# Redesigning a minibinder for the Winkia arginine repressor

The target is the arginine repressor from Winkia: MGQVRPGTKAARRAAIAEIFASETIGSQSELRDALGARGITTTQATLSRDLVEMHATKVRNESGDYVYGLSTTRVVPGEVSTESGEVRLRRWSQDLVVAATAVAHQVVLRTPAGAAQLLASAIDGAMLEGVVGCVAGDDTVLIICVDPEQAEEVTQYLMNFAESRGTEN

The starting binder: SDKAERLMEIVYDFALGGMPLTDNIIKSFKKLGEQMSKEDRKEFIKLLKKLLDELYEEEDEDEEMKKAKKAVKEILEFLEKYQ

In silico complex, binder last:
């Protein structure tokens, strides 16, 4: 009997990951329908919590539609990626990173006044390799990295996005 | 302008992309709009109106859509009064 069972958290989340990998899903309603087709029944509240805990986000695809994807694979700074979280961080950094400085295992980012929380949300969503986490104030984001080499790589990675914006003018 | 369009991409990520749309995030958009040049802010307001129209054209059935409409409307109303 080891069949998929409705309501099992692990089974539900595995199915969500499979659905995102194989289907184009643009809403939680569509996700519930896809789960239902696989014999899994859930509530909106449970599904919303699952998506937050799985770091699911929606990004614009080539057709211009917002579709769900997961950022569970760590993004390696310095490499170009199409992962949803890295694409978002790249775009947001062009407008939100005023300066970046590595200090030991830390990266100190400066933003426009009031924008630090936006940038920190993008950093969390990018799942950068070697980043433990970050804290945002009003115009400053502090990123904690695993070692000083990672802090330097993350700093350069983010500054490359910010410098690209400067050259477009 | 490129500045208004790039900020709108961030707004889209919260309104349609499932990023948590908190009061602090709404305040951040208000502050960023205040800091724009008058020309860029005018364009941002135009794009916000376009987004709000698109959100109302969707068959809005869930709470995420209701929150997005409310948030975009709040940002728009703030910036229009600021002008």
């Amino acid at each position: 009997m080891g069949q998929v069972r409705p309501g099992t958290k692990a089974a539900r989340r595995a199915a969500i990951a499979e659905i995102f990998a194989s289907e184009t899903i643009g809403s939680q309603s569509e996700l519930r329908d896809a789960l239902g087709a696989r014999g899994i029944t859930t509530t909106q509240a449970t599904l919303s919590r699952d998506l937050v805990e799985m770091h699911a986000t929606k990004v614009r695809n080539e057709s211009g539609d917002y579709v769900y994807g997961l950022s569970t694979t760590r993004v390696v700074p310095g490499e170009v990626s199409t992962e949803s979280g890295e694409v978002r961080l790249r775009r947001w950094s062009q407008d939100l990173v005023v300066a970046a400085t590595a200090v030991a295992h830390q990266v100190v980012l400066r933003t426009p006044a009031g924008a630090a929380q936006l940038l920190a949300s993008a950093i969390d969503g990018a799942m950068l390799e070697g980043v433990v986490g970050c804290v945002a104030g009003d115009d400053t984001v502090l990123i904690i990295c695993v070692d000083p080499e990672q802090a330097e790589e993350v700093t350069q990675y983010l500054m490359n996005f910010a410098e690209s914006r400067g050259t477009e003018n | 302008s490129d500045k208004a369009e790039r900020l709108m991409e961030i707004v889209y990520d919260f309104a349609l992309g499932g990023m948590p749309l908190t009061d602090n995030i709404i305040k951040s958009f208000k502050k960023l709009g205040e800091q724009m040049s008058k020309e860029d802010r005018k364009e941002f307001i135009k794009l916000l109106k376009k987004l709000l129209d698109e959100l109302y054209e969707e068959e809005d059935e869930d709470e995420e859509m209701k929150k997005a409409k409310k948030a975009v409307k709040e940002i728009l109303e703030f910036l229009e009064k600021y002008q």

Every structure and outcome here is a computed view of the interface, not a laboratory measurement.

1. The binder's Arg6 packs against target Asp95 and forms a salt bridge with it, Gly17 grazes target Arg88, and Leu7 and Glu64 make no lasting contact. Are Arg6 to Val, Leu7 to Ala, Gly17 to Ala and Glu64 to Lys worth making together? Prediction: probably not, as binding falls. Val6 still touches Asp95 but loses the salt bridge, a plausible cost, though no substitution is tested alone.

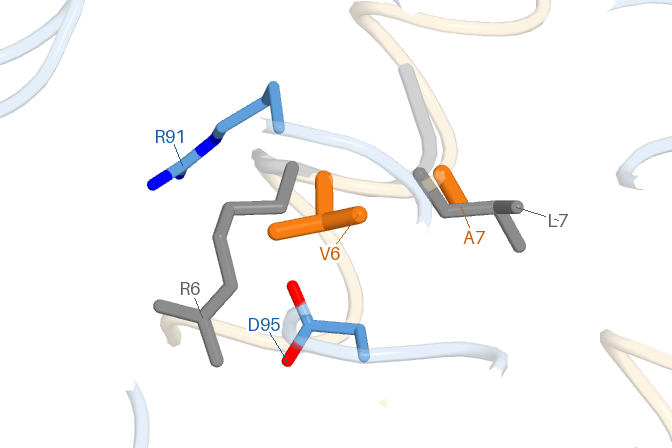
Arg6 to Val and Leu7 to Ala near target Arg91 and Asp95, with old side chains gray, new ones orange and target residues blue. Dashes in these pictures mark polar contacts in a single prediction; only those that persist from model to model count as bonds in the text.

2. The binder's Tyr12 has no stable partner, while Asn24 rests on target Gln117. How do Tyr12 to Arg and Asn24 to Lys affect binding? Prediction: it strengthens, and this mutant becomes the parent for further substitutions. Lys24 stays on Gln117 and Arg12 only brushes target Gln44, so the contacts leave the gain unexplained.

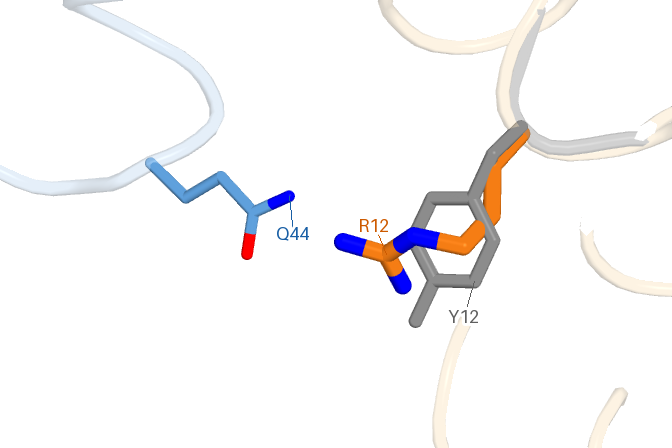
Tyr12 to Arg beside target Gln44.

3. The binder's Asp13 pairs with target Arg88 and Arg91 and hydrogen-bonds to Trp92; its Met36, Glu61 and Glu64 lack steady contacts. Where does a mutant with Asp13 to Glu, Met36 to Leu, Glu61 to Asp and Glu64 to Ser land? Prediction: above the parent, which it replaces. Glu13 keeps the Arg88 salt bridge and Trp92 packing, and binder Asp60 gains a backbone hydrogen bond to target Arg49. That bond may help, but no single substitution can take the credit.

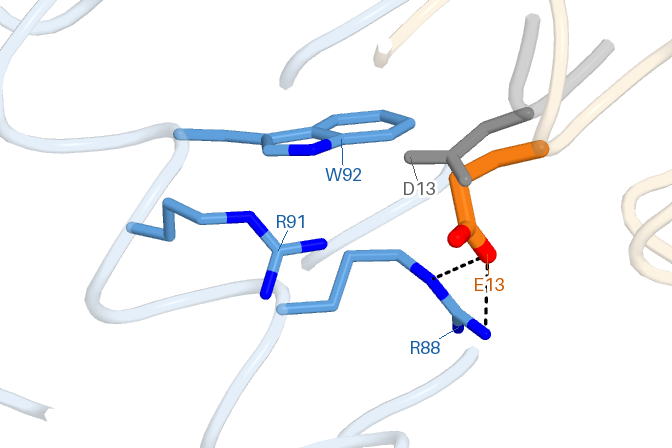
Asp13 to Glu with target Arg88, Arg91 and Trp92.

4. The binder's Ile10 lies against target Trp92. Does Ile10 to Thr bring stronger binding? Prediction: no, binding weakens sharply. Threonine touches both Trp92 and target Leu118, but a small, polar side chain is probably a poor cover for these hydrophobic residues.

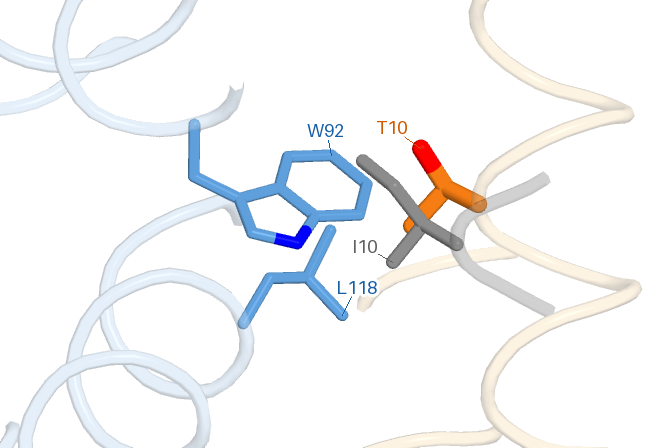
Ile10 to Thr with target Trp92 and Leu118.

5. The parent still has Ile10 on target Trp92. Would an Ile10 to Tyr mutant outcompete it? Prediction: yes, plausibly, and Tyr10 is carried forward. Tyrosine spans target Trp92, Leu96 and Leu118 and hydrogen-bonds to Asp95. A large ring with a polar tip seems to suit a greasy patch with an acidic edge.

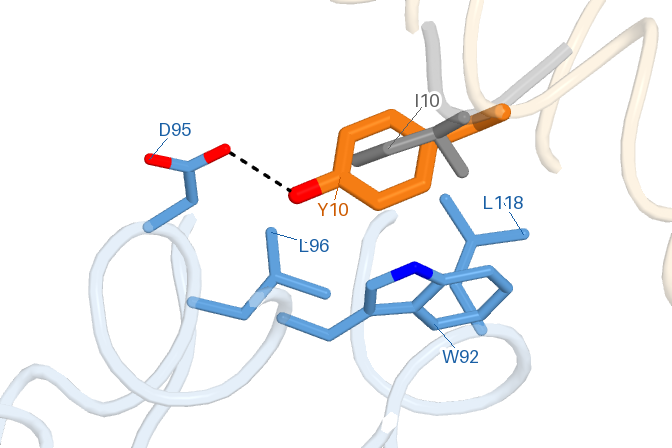
Ile10 to Tyr with target Trp92, Asp95, Leu96 and Leu118.

6. One helical turn along, binder Phe14 nestles against target Trp92, Leu118 and Ser121. Would Phe14 to Gln be a gain or a loss? Prediction: a large loss. Glutamine hydrogen-bonds to Ser121 but gives up the ring's packing, and binder Tyr10 slips off Leu118. The polar bond apparently cannot repay the lost hydrophobic contact.

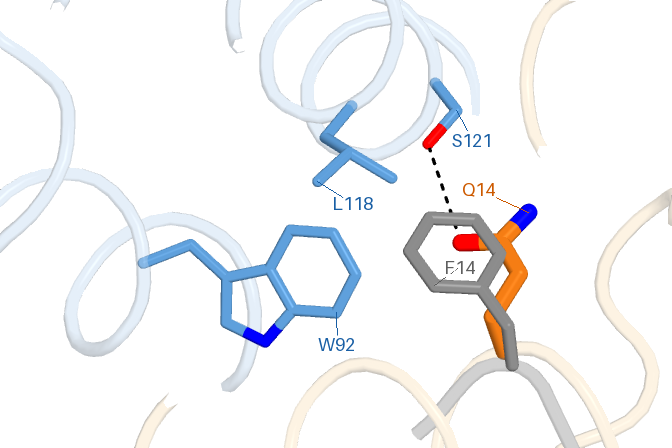
Phe14 to Gln with target Trp92, Leu118 and Ser121.

7. Is Phe14 to Ala, which trims that same ring on target Trp92, Leu118 and Ser121 to a methyl group, worth making? Prediction: probably not, as binding drops steeply. Ala14 makes no consistent contact, and the binder shifts on the target. Being nonpolar seems insufficient without the bulk to reach across.

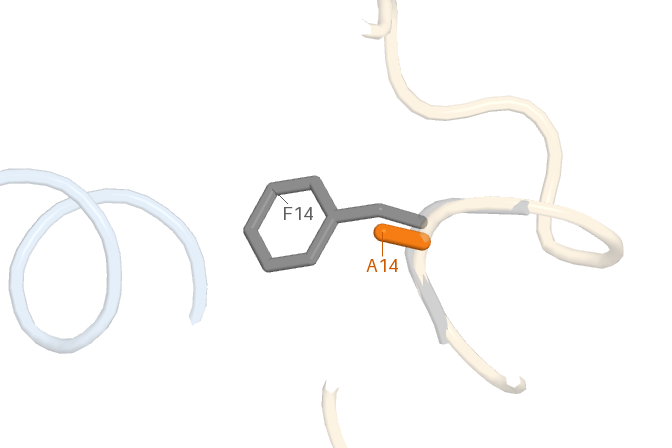
Phe14 to Ala, with no target residue near enough to draw.

8. The binder's Tyr10 covers target Trp92, Leu96 and Leu118 while bonding to Asp95. What does Tyr10 to His do to binding? Prediction: it decreases greatly. Histidine retains Trp92 and the Asp95 hydrogen bond but misses both leucines. This suggests that tyrosine's value depends on its broader, more hydrophobic ring, beyond any hydrogen bond.

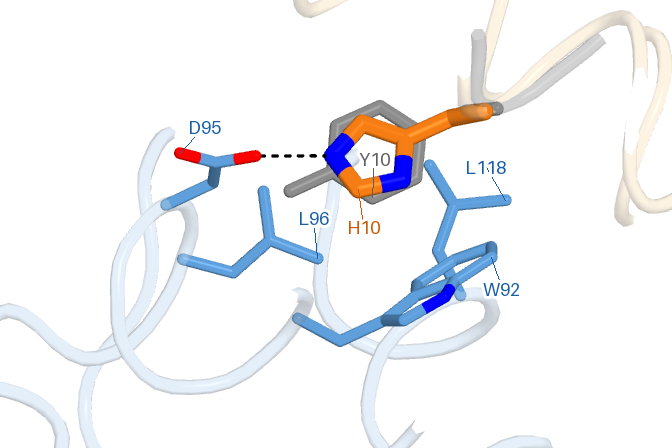
Tyr10 to His with target Trp92, Asp95, Leu96 and Leu118.

9. Phe29, on the binder's second helix, leans on target Leu118, and binder loop residue Asp62 forms a salt bridge with target Arg49. Where do Phe29 to Val and Asp62 to Glu place the mutant? Prediction: below the parent. Both new side chains only skim those partners, and the binder changes position. Either weakened contact could be responsible.

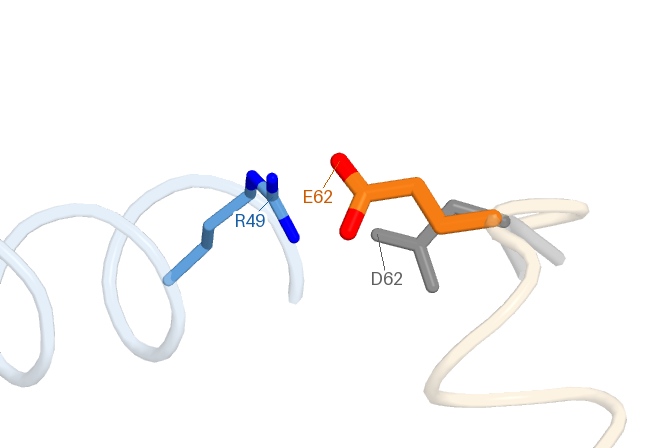
Asp62 to Glu beside target Arg49.

10. The binder's Tyr10 occupies the patch around target Trp92, its Leu16 meets target Ala45 and Ser48, and its Gly33 and Glu59 have no regular partners. Do Tyr10 to Ile, Leu16 to Ile, Gly33 to Val and Glu59 to Asp strengthen binding? Prediction: no, it becomes much weaker. Ile10 reaches only Trp92, and Ile16 just grazes target Ala45 and Arg49. Undoing the earlier tyrosine gain probably contributes, though the other substitutions may too.

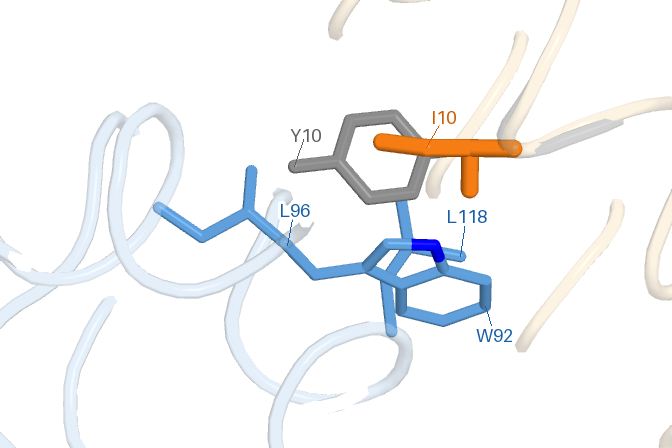
Tyr10 to Ile with target Trp92, Leu96 and Leu118.

11. Besides Tyr10 on its patch, the parent has Arg12 brushing target Gln44, Ala45 and Ser48, Gln35 bonding to the backbone of target Ala113, and Glu58 engaging target Thr46 and Arg49. Would a mutant with Tyr10 to Met, Arg12 to Gln, Gln35 to Val and Glu58 to Leu outcompete it? Prediction: no, it would plausibly lose. Met10 lies against target Trp92, Asp95 and Leu96, but the other new residues hold no contacts and the binder shifts. Lost hydrogen bonds and the lost Arg49 salt bridge may share the blame.

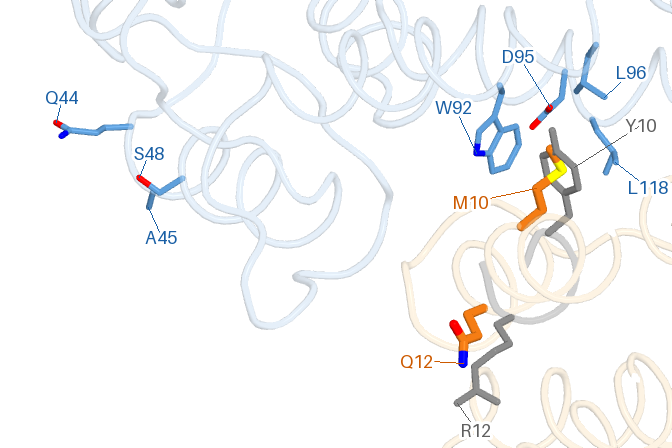
Tyr10 to Met and Arg12 to Gln with target residues including Gln44, Trp92, Asp95 and Leu96.

12. The binder's Glu59 sits in a loop without a steady hold on the target. Would Glu59 to Asp alone be a gain or a loss? Prediction: neither, so the parent stays. Asp59 keeps the charge and likewise finds no partner. The drop in mutant 10 therefore probably comes from its other substitutions.

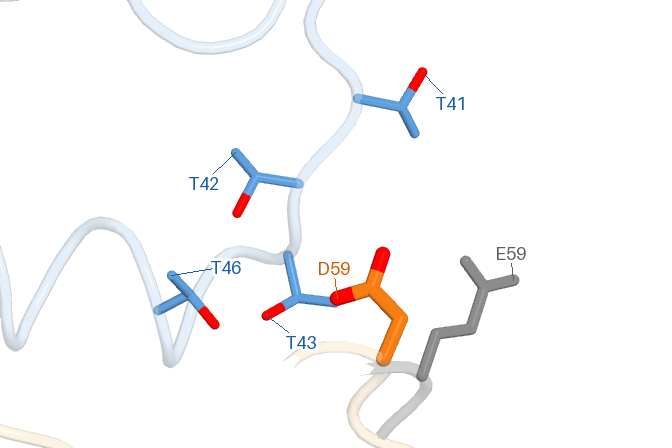
Glu59 to Asp near target Thr41, Thr42, Thr43 and Thr46.

13. On the binder's second helix, Lys31 rests against target Gly114 and forms a salt bridge with Asp138. Is Lys31 to Gly worthwhile? Prediction: probably not, as binding falls. Glycine loses both partners. The missing charge pair is a likely cause, and glycine's flexibility may also loosen the helix.

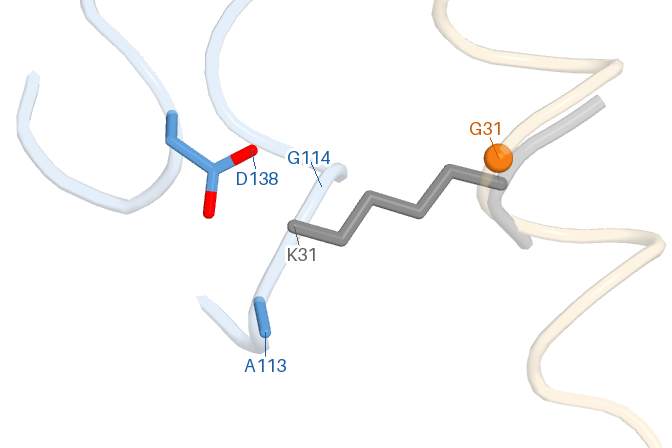
Lys31 to Gly with target Ala113, Gly114 and Asp138.

14. From a binder loop, Met19 tucks against target Arg88, Trp92 and Ser121. What is the impact of Met19 to His? Prediction: binding decreases markedly. Histidine hydrogen-bonds to Arg88 and Ser121 but leaves Trp92, and the binder moves. As at position 14, polar bonds seem a poor trade for nonpolar packing.

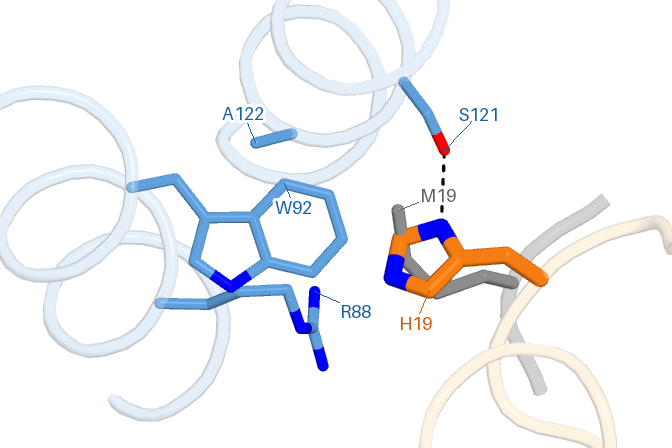
Met19 to His with target Arg88, Trp92, Ser121 and Ala122.

15. The parent's Phe14 spans target Trp92, Leu118 and Ser121. Where does Phe14 to Ile land in comparison? Prediction: far below. Isoleucine keeps only Trp92. Although hydrophobic, its shorter, branched shape apparently cannot fill the space of a flat ring.

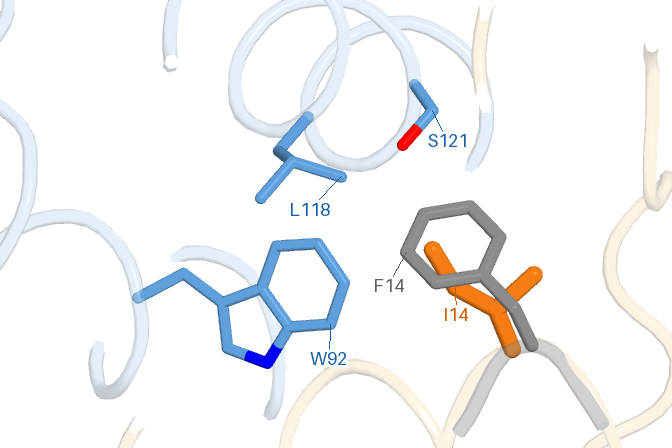
Phe14 to Ile with target Trp92, Leu118 and Ser121.

The best design is mutant 5, which carries Ile10 to Tyr, Tyr12 to Arg, Asp13 to Glu, Asn24 to Lys, Met36 to Leu, Glu61 to Asp and Glu64 to Ser. It is predicted to bind far better than the starting binder, with a confidently modelled interface.

Its sequence: SDKAERLMEYVREFALGGMPLTDKIIKSFKKLGEQLSKEDRKEFIKLLKKLLDELYEEEDDDESMKKAKKAVKEILEFLEKYQ

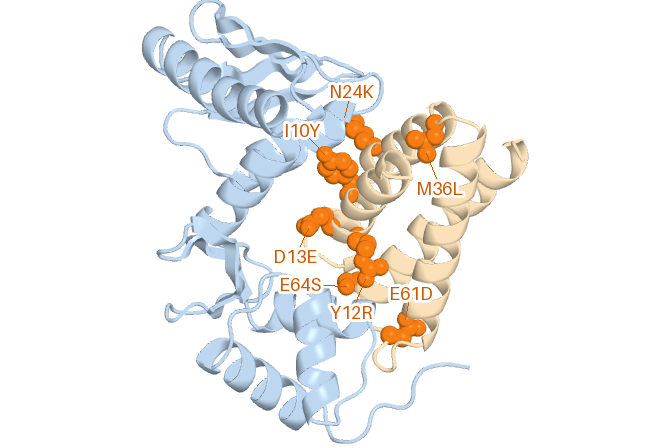
The final complex, with the target pale blue, the binder pale orange and side chains that differ from the start shown as orange spheres.

The predictions favor broad hydrophobic coverage of target Trp92 and Leu118. On the binder, that means tyrosine at position 10, where it also bonds to target Asp95, a phenylalanine ring at 14 and a flexible, nonpolar methionine at 19. Binder Ile25, Phe29 and Leu32 add packing on Leu118, though none is tested alone.

Around this core, the predictions favor complementary charges, most directly binder Lys31 opposite target Asp138. Evidence from combined substitutions is also consistent with keeping binder Arg6 by target Asp95, an acid at 13 by target Arg88 and Arg91, and acids at 58 and 62 by target Arg49. The changes to avoid are stripping away these salt bridges and, above all, making the core side chains smaller or more polar, even when the replacement offers a new hydrogen bond.